Editing a helical minibinder against the protease Prp

The target is Prp, a ribosomal processing cysteine protease from Furfurilactobacillus. Its binding site is a mostly helical surface of nonpolar side chains mixed with some polar and charged ones. Every structure and outcome here is computed, and none has been checked by experiment.

The target sequence, possibly one domain of the protein, is: MIKVDISRNAKRQPVRFVMTGHAGAGDYGEDIVCAAASVLAITTVNALDEIAGVHPTISSDDDNGGFLEVVINDRNQAAETILATFILGMTQVAQKYTQFVTISDGHIN

The 89-residue starting binder is: MSFKEKLAIAQKFGMTEEEAKKAFKKAFKKTAKALGFEDEIDEYMDELDDYIDGDDDDDDDDNDDFRAAFHAILGAAFALALLNFADNQ

A model of the two together, with the target as the first chain:
């Protein structure tokens, strides 16, 4: 199972996301869902860094089923578009494949 | 991630090259419209065709906002293309 945690600031802007539980030895349907989630995350990280130029802090560990933490330290319009698309896409994946992906979106204060 | 790398992933899950291109273009167009880029859809689809064919120029005249949106849509579209294929198994 993939778990996606979205952390938001008091303005509800995404400031961090964490993904755990990368592709395991599962059935075909589990593997393809993991690949989809991984591509979405990797493309988002690359776009934030290379296109938006906000240079997020990235922590990753491919051992033990995978771990990716991305902390957004700076914001601009391009980064907001990239992050909104990531959350929309990941939310749709989680809603459709509830047994393979869960998303915990944000906390407000 | 290049289109060639995305294609290799799709082929690992049983998609032919033609199936992958068709599914990816369809998912890309749908995703772009859902995100509100319908007025610019011809521009995004032209850029996608160049990306898929490998004719993309390094020196783009596109602004940073267009490039950010394009690459965000690419990621979401590829993820959706894989999942739509899995649903049809």
């Amino acid at each position: 199972m993939i778990k996606v945690d979205i952390s938001r600031n008091a303005k509800r802007q995404p400031v961090r996301f964490v993904m755990t539980g990368h592709a395991g030895a599962g059935d075909y349907g589990e593997d393809i869902v993991c690949a989809a989630a991984s591509v979405l995350a990797i493309t988002t990280v690359n776009a934030l860094d290379e296109i938006a130029g906000v240079h997020p802090t990235i922590s990753s560990d491919d051992d033990n089923g995978g771990f990716l933490e991305v902390v957004i330290n700076d914001r601009n319009q391009a980064a907001e578009t990239i992050l909104a698309t990531f959350i929309l896409g990941m939310t749709q994946v989680a809603q459709k494949y509830t047994q393979f992906v869960t998303i915990s979106d944000g906390h407000i204060n | 991630m290049s289109f060639k790398e995305k294609l290799a992933i799709a082929q690992k899950f049983g998609m032919t090259e033609e199936e992958a291109k068709k599914a990816f273009k369809k998912a890309f167009k749908k995703t772009a419209k859902a995100l509100g880029f319908e007025d610019e859809i011809d521009e995004y689809m032209d850029e996608l065709d160049d990306y898929i064919d490998g004719d993309d120029d390094d020196d783009d005249d596109d602004n940073d906002d267009f490039r950010a949106a394009f690459h965000a849509i690419l990621g979401a579209a590829f993820a959706l293309a894989l999942l739509n294929f899995a649903d049809n198994q």

Each trial alters the parent sequence, the best design so far. Edited positions always belong to the binder, and the residues they touch to the target.

Trial 1 changes D to E at position 65 and F to Y at position 85. D65 grazes the target's Q77 and A78, while F85 grazes Y28. The edits leave the binder's predicted hold about as it was, and the parent sequence stays. The variant cannot be placed reliably, so its contacts are unknown.

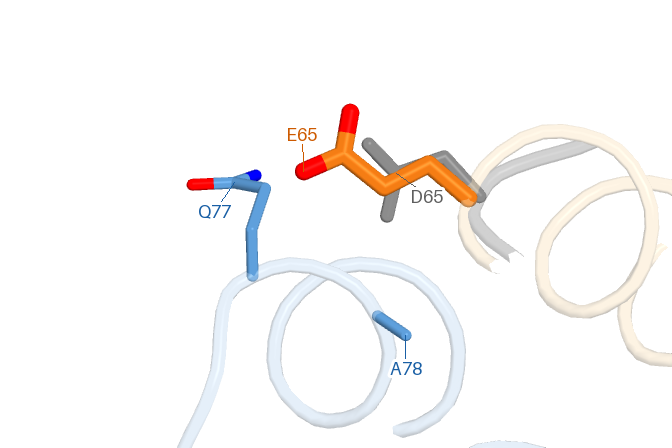
D to E at position 65 near target Q77 and A78, with the old side chain gray, the new one orange and target residues blue. Only one of the repeated predictions is pictured each time, with dashes for its possible hydrogen bonds; some don't hold up in repeat predictions, and the text doesn't count them.

Trial 2 changes F to L at position 78 and Q to S at position 89. F78 rests on the target's V39, and Q89 brushes Y28. The computed verdict is a loss, and the edits are dropped. No dependable pose emerges, though a smaller leucine may cover V39 less well.

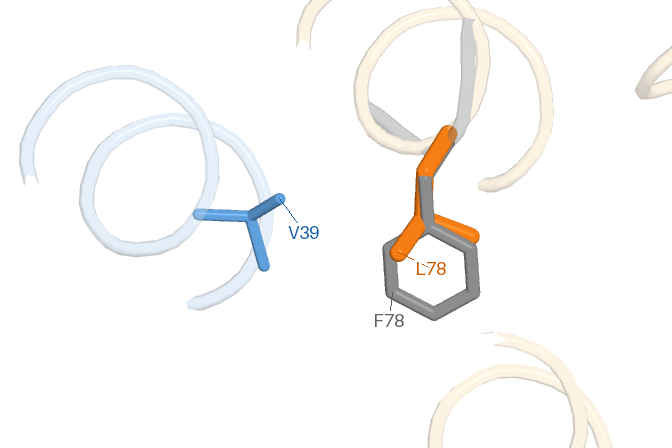
F to L at position 78, with target V39.

Trial 3 changes I to V at position 73, L to F at position 83 and D to F at position 87. I73 skims the target's T85, and L83 lies against V33, A36, V93 and Y97. D87 forms a salt bridge with K96 and a hydrogen bond to Y97. The modelled interface is likely worse, so the parent sequence stands. The pose is uncertain, but phenylalanine cannot supply aspartate's polar bonds.

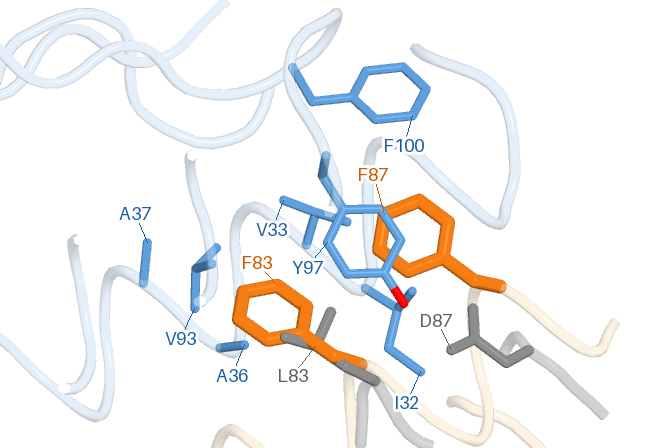
L to F at position 83 and D to F at position 87, overlaid on the parent's pose, with target V33, A36, V93 and Y97.

Trial 4 changes T to Q at position 31, A to K at position 34 and A to L at position 76. The first two have no lasting target contact, and A76 just reaches L40 and T85. The predicted hold is far tighter, and this becomes the parent sequence. L76 packs against the target's T85 and G89, while Q31 and K34 brush Q92. Leucine plausibly fills space beside a glycine, which has no side chain, although any of the edits could contribute.

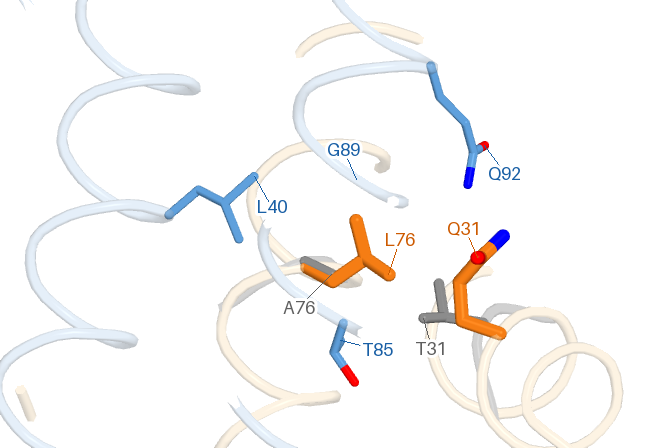
A to L at position 76 and T to Q at position 31, with target L40, T85, G89 and Q92.

Trial 5 changes K to L at position 6 and H to Y at position 71. K6 has no regular partner, and H71 leans on the target's I51. The prediction is a gain, and both edits are kept. L6 now meets V39, and Y71 stays on I51. Either may help by covering a nonpolar side chain.

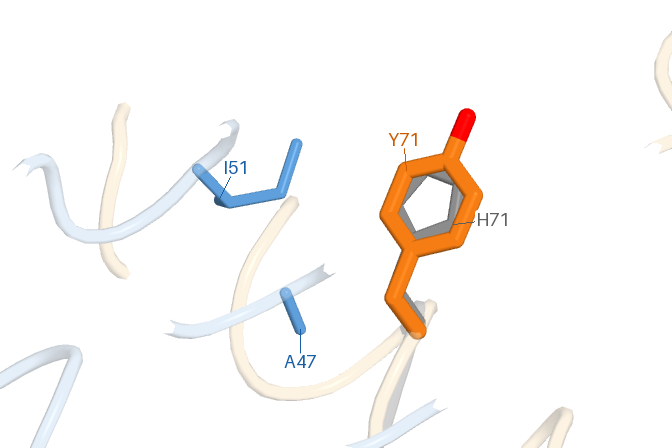
H to Y at position 71, with target A47 and I51.

Trial 6 changes F to W at position 13 and F to V at position 85. F13 sits among the target's Y28, D31, I32 and A35, with a backbone hydrogen bond to Y28, which F85 also grazes. The computed interface is likely much worse, and the variant is discarded. W13 retains only I32, which V85 also meets. The binder's L35 gains L88, but its M1, L6 and L82 each lose a contact. Tryptophan may be too bulky, shifting the binder.

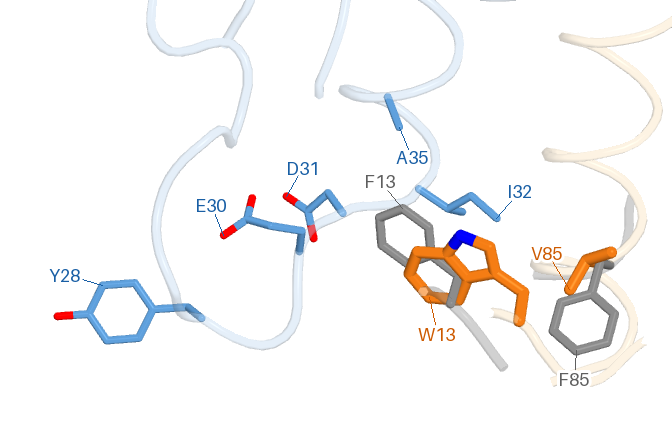
F to W at position 13 and F to V at position 85, with target Y28, D31, I32 and A35.

Trial 7 changes D to N at position 65, beside the target's Q77 and A78, and L to I at position 83, against V33, A36, V93 and Y97. The expected hold is far looser, so neither edit is kept. N65 touches what aspartate did, but I83 loses V33 and A36, and the binder's L76 leaves G89. Isoleucine branches nearer the backbone and may not span the patch as leucine does.

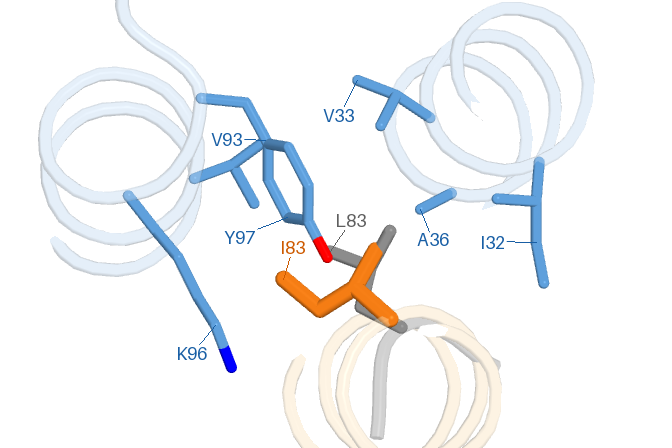
L to I at position 83, with target V33, A36, V93 and Y97.

Trial 8 changes F to W at position 13, L to V at position 83 and A to E at position 86. F13 and L83 occupy the patches just described, and A86 rests on the target's I32. The prediction is a large loss, and the parent sequence remains. No trustworthy pose shows the cause, though a charge against I32 would probably be costly.

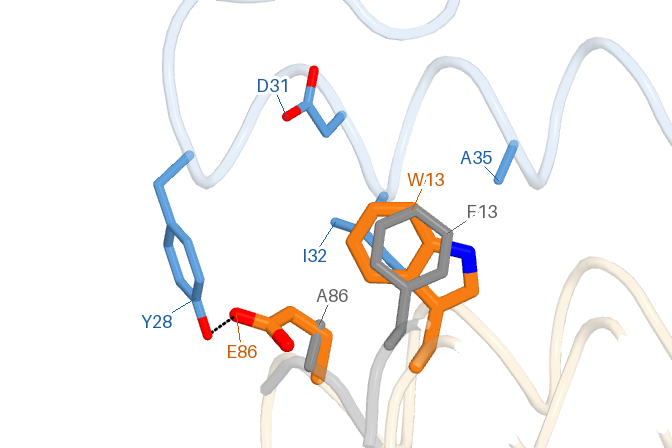
F to W at position 13 and A to E at position 86, with target Y28, D31, I32 and A35.

Trial 9 changes E to D at position 43 and D to V at position 64. E43 has no stable target contact, and D64 skims I51 and A78. The modelled interface is likely better, and both edits carry forward. D43 remains unengaged, while V64 packs against I51. A nonpolar side chain probably suits that isoleucine better than a carboxylate.

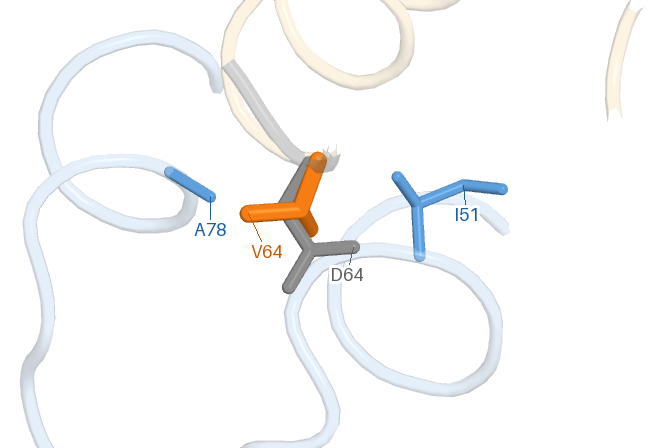
D to V at position 64, with target I51 and A78.

Trial 10 changes A to F at position 72 and L to T at position 76. A72 lies against the target's I82 and T85, and L76 against L40, T85 and G89. The predicted hold is much looser, and the edits are dropped. The pose is unresolved, but phenylalanine may crowd a tight spot while threonine underfills a roomy one.

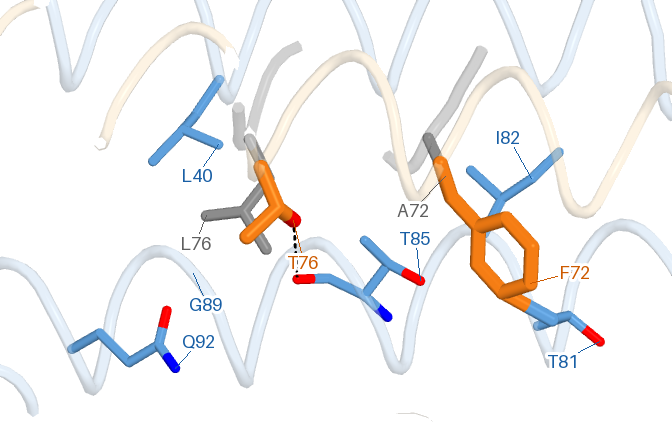
A to F at position 72 and L to T at position 76, with target L40, I82, T85 and G89.

Trial 11 changes L to I at position 6, on the target's V39, and D to F at position 87, bonded to K96 and Y97. The computed verdict is a large loss, leaving the parent sequence in place. I6 loses V39. F87 meets G29, V33, Y97 and F100, but aspartate's bonds vanish, as does the backbone hydrogen bond from the binder's L83 to Y97. The added packing apparently cannot repay these losses.

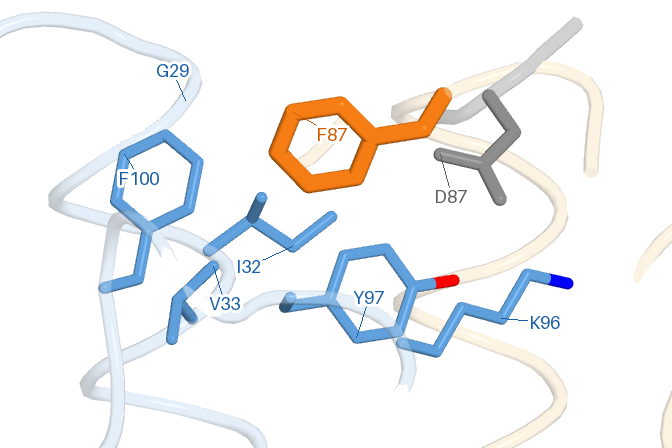
D to F at position 87, with target G29, V33, K96, Y97 and F100.

Trial 12 changes L to A at position 76, L to F at position 82 and L to M at position 83. L76 covers the target's L40, T85 and G89, L82 covers I32, A35 and A36, and L83 spans V33 to Y97 across the site. The predicted interface is likely far worse, and nothing is kept. Without a credible pose, disrupted central packing is only a guess.

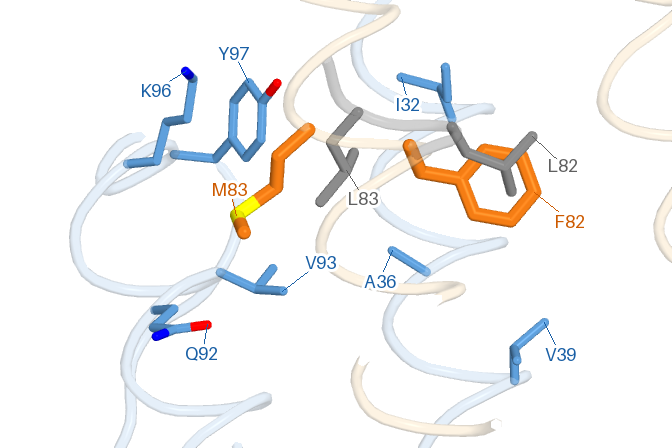
L to F at position 82 and L to M at position 83, with target I32, A36, V93 and Y97.

Trial 13 changes K to H at position 34, A to V at position 68 and L to V at position 83. K34 now hydrogen bonds to the target's Q92, A68 meets A78 and I82, and L83 fills its usual patch. The modelled hold is far looser, so the parent sequence stays. H34 loses Q92, and V83, like isoleucine, loses V33 and A36. V68 adds I51 and T81, but the binder's V64, A72 and L76 each shed a contact despite gains nearby, suggesting a displaced helix.

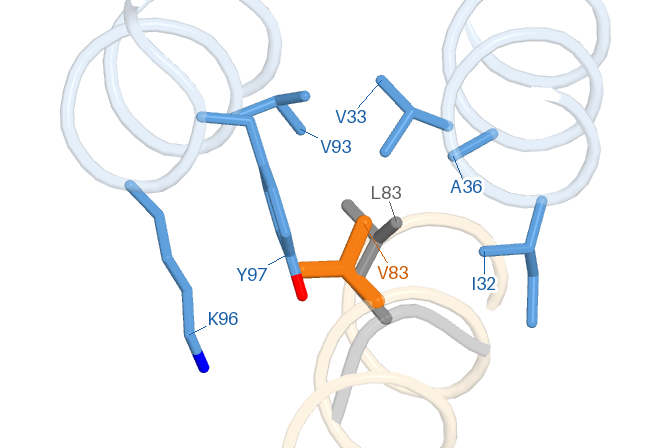
L to V at position 83, with target V33, A36, V93, K96 and Y97.

Trial 14 changes L to T at position 35, A to M at position 72 and A to L at position 86. L35 brushes the target's T85 and L88, A72 meets I82 and T85, and A86 meets I32. The prediction is a large loss, and the variant is set aside. T35 loses touch, M72 keeps alanine's partners, and L86 adds Y28 and G29. The binder's A79 gains L40, but its V64, A68 and L76 lose contacts, perhaps because the larger side chains prop their helix away.

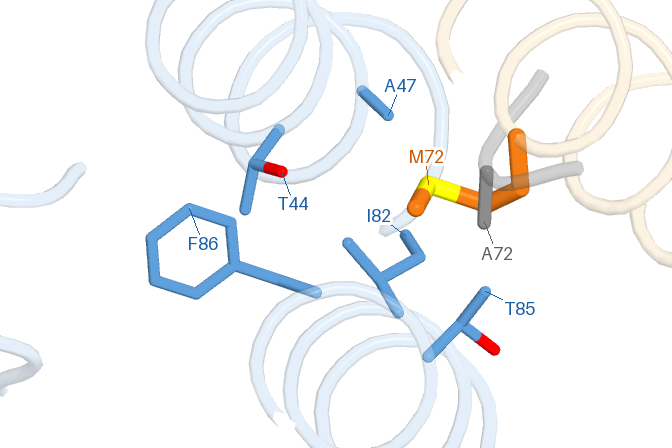
A to M at position 72, with target I82, T85 and F86.

Trial 15 changes I to Y at position 9, which grazes the target's A35 and V39, and A to S at position 86, on I32. The computed interface is likely much worse, and both edits are dropped. Y9 packs more closely on the same partners, S86 keeps I32, and the binder's V64 loses I51. These contacts do little to explain so large a drop.

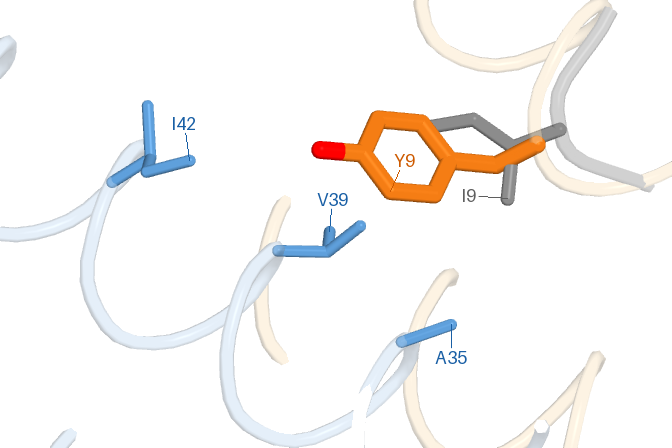
I to Y at position 9, with target A35, V39 and I42.

Trial 16 changes Q to K at position 31, near the target's Q92, and L to A at position 82, against I32, A35 and A36. The expected hold is far looser, and the parent sequence is retained. The variant has no reliable placement, but alanine would probably leave a gap.

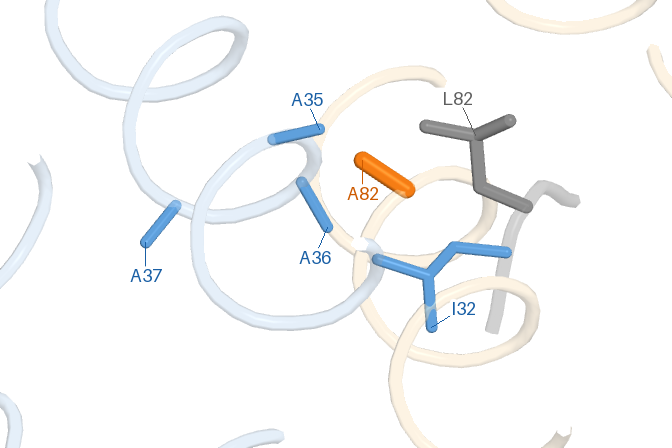
L to A at position 82, overlaid on the parent's pose, with target I32, A35 and A36.

Trial 17 changes F to M at position 24, D to N at position 53 and L to A at position 74. None touches the target consistently. The computed verdict is a gain, and all are kept. The new residues also stay clear, but the binder's L35 settles onto T85 and L88 and its F37 onto T81, while its L82 loses A35. The effect is presumably indirect, through the binder's own packing.

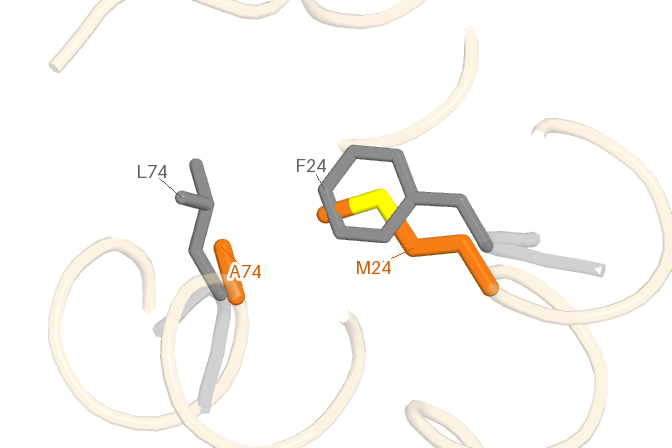
L to A at position 74 and F to M at position 24, with no target residue close enough to draw.

This design is the best overall, with a confidently modelled interface and far better predicted binding than the start. It combines the edits of trials 4, 5, 9 and 17.

The final sequence is: MSFKELLAIAQKFGMTEEEAKKAMKKAFKKQAKKLGFEDEIDDYMDELDDYINGDDDDDDDDNVDFRAAFYAIAGLAFALALLNFADNQ

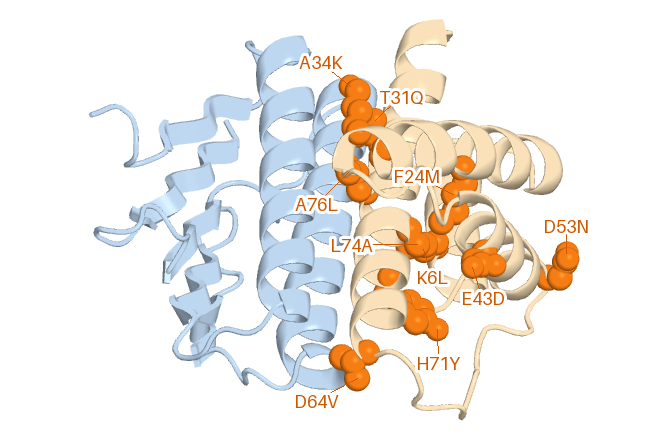
The final complex, with the target pale blue, the binder pale orange and side chains that differ from the start as orange spheres.

The predictions favor a nonpolar face centered on the binder's fourth helix, although the edits came in groups and individual preferences remain inferences. Leucines at binder positions 76, 82 and 83 cover the target from I32 and A36 across to G89 and V93, with alanines at 68, 72, 79 and 86 allowing close approach. The binder's F13 fits beside target Y28 and I32, its L6 and F78 cover V39, and its V64 and Y71 cover I51. Polar partners complete the interface: the binder's D87 for target K96 and Y97, and its Q31 and K34 for Q92.

The predictions disfavor tryptophan at binder position 13, replacing the central leucines, enlarging the alanines at 68, 72 and 86, and trading the charge at 87 for an aromatic ring.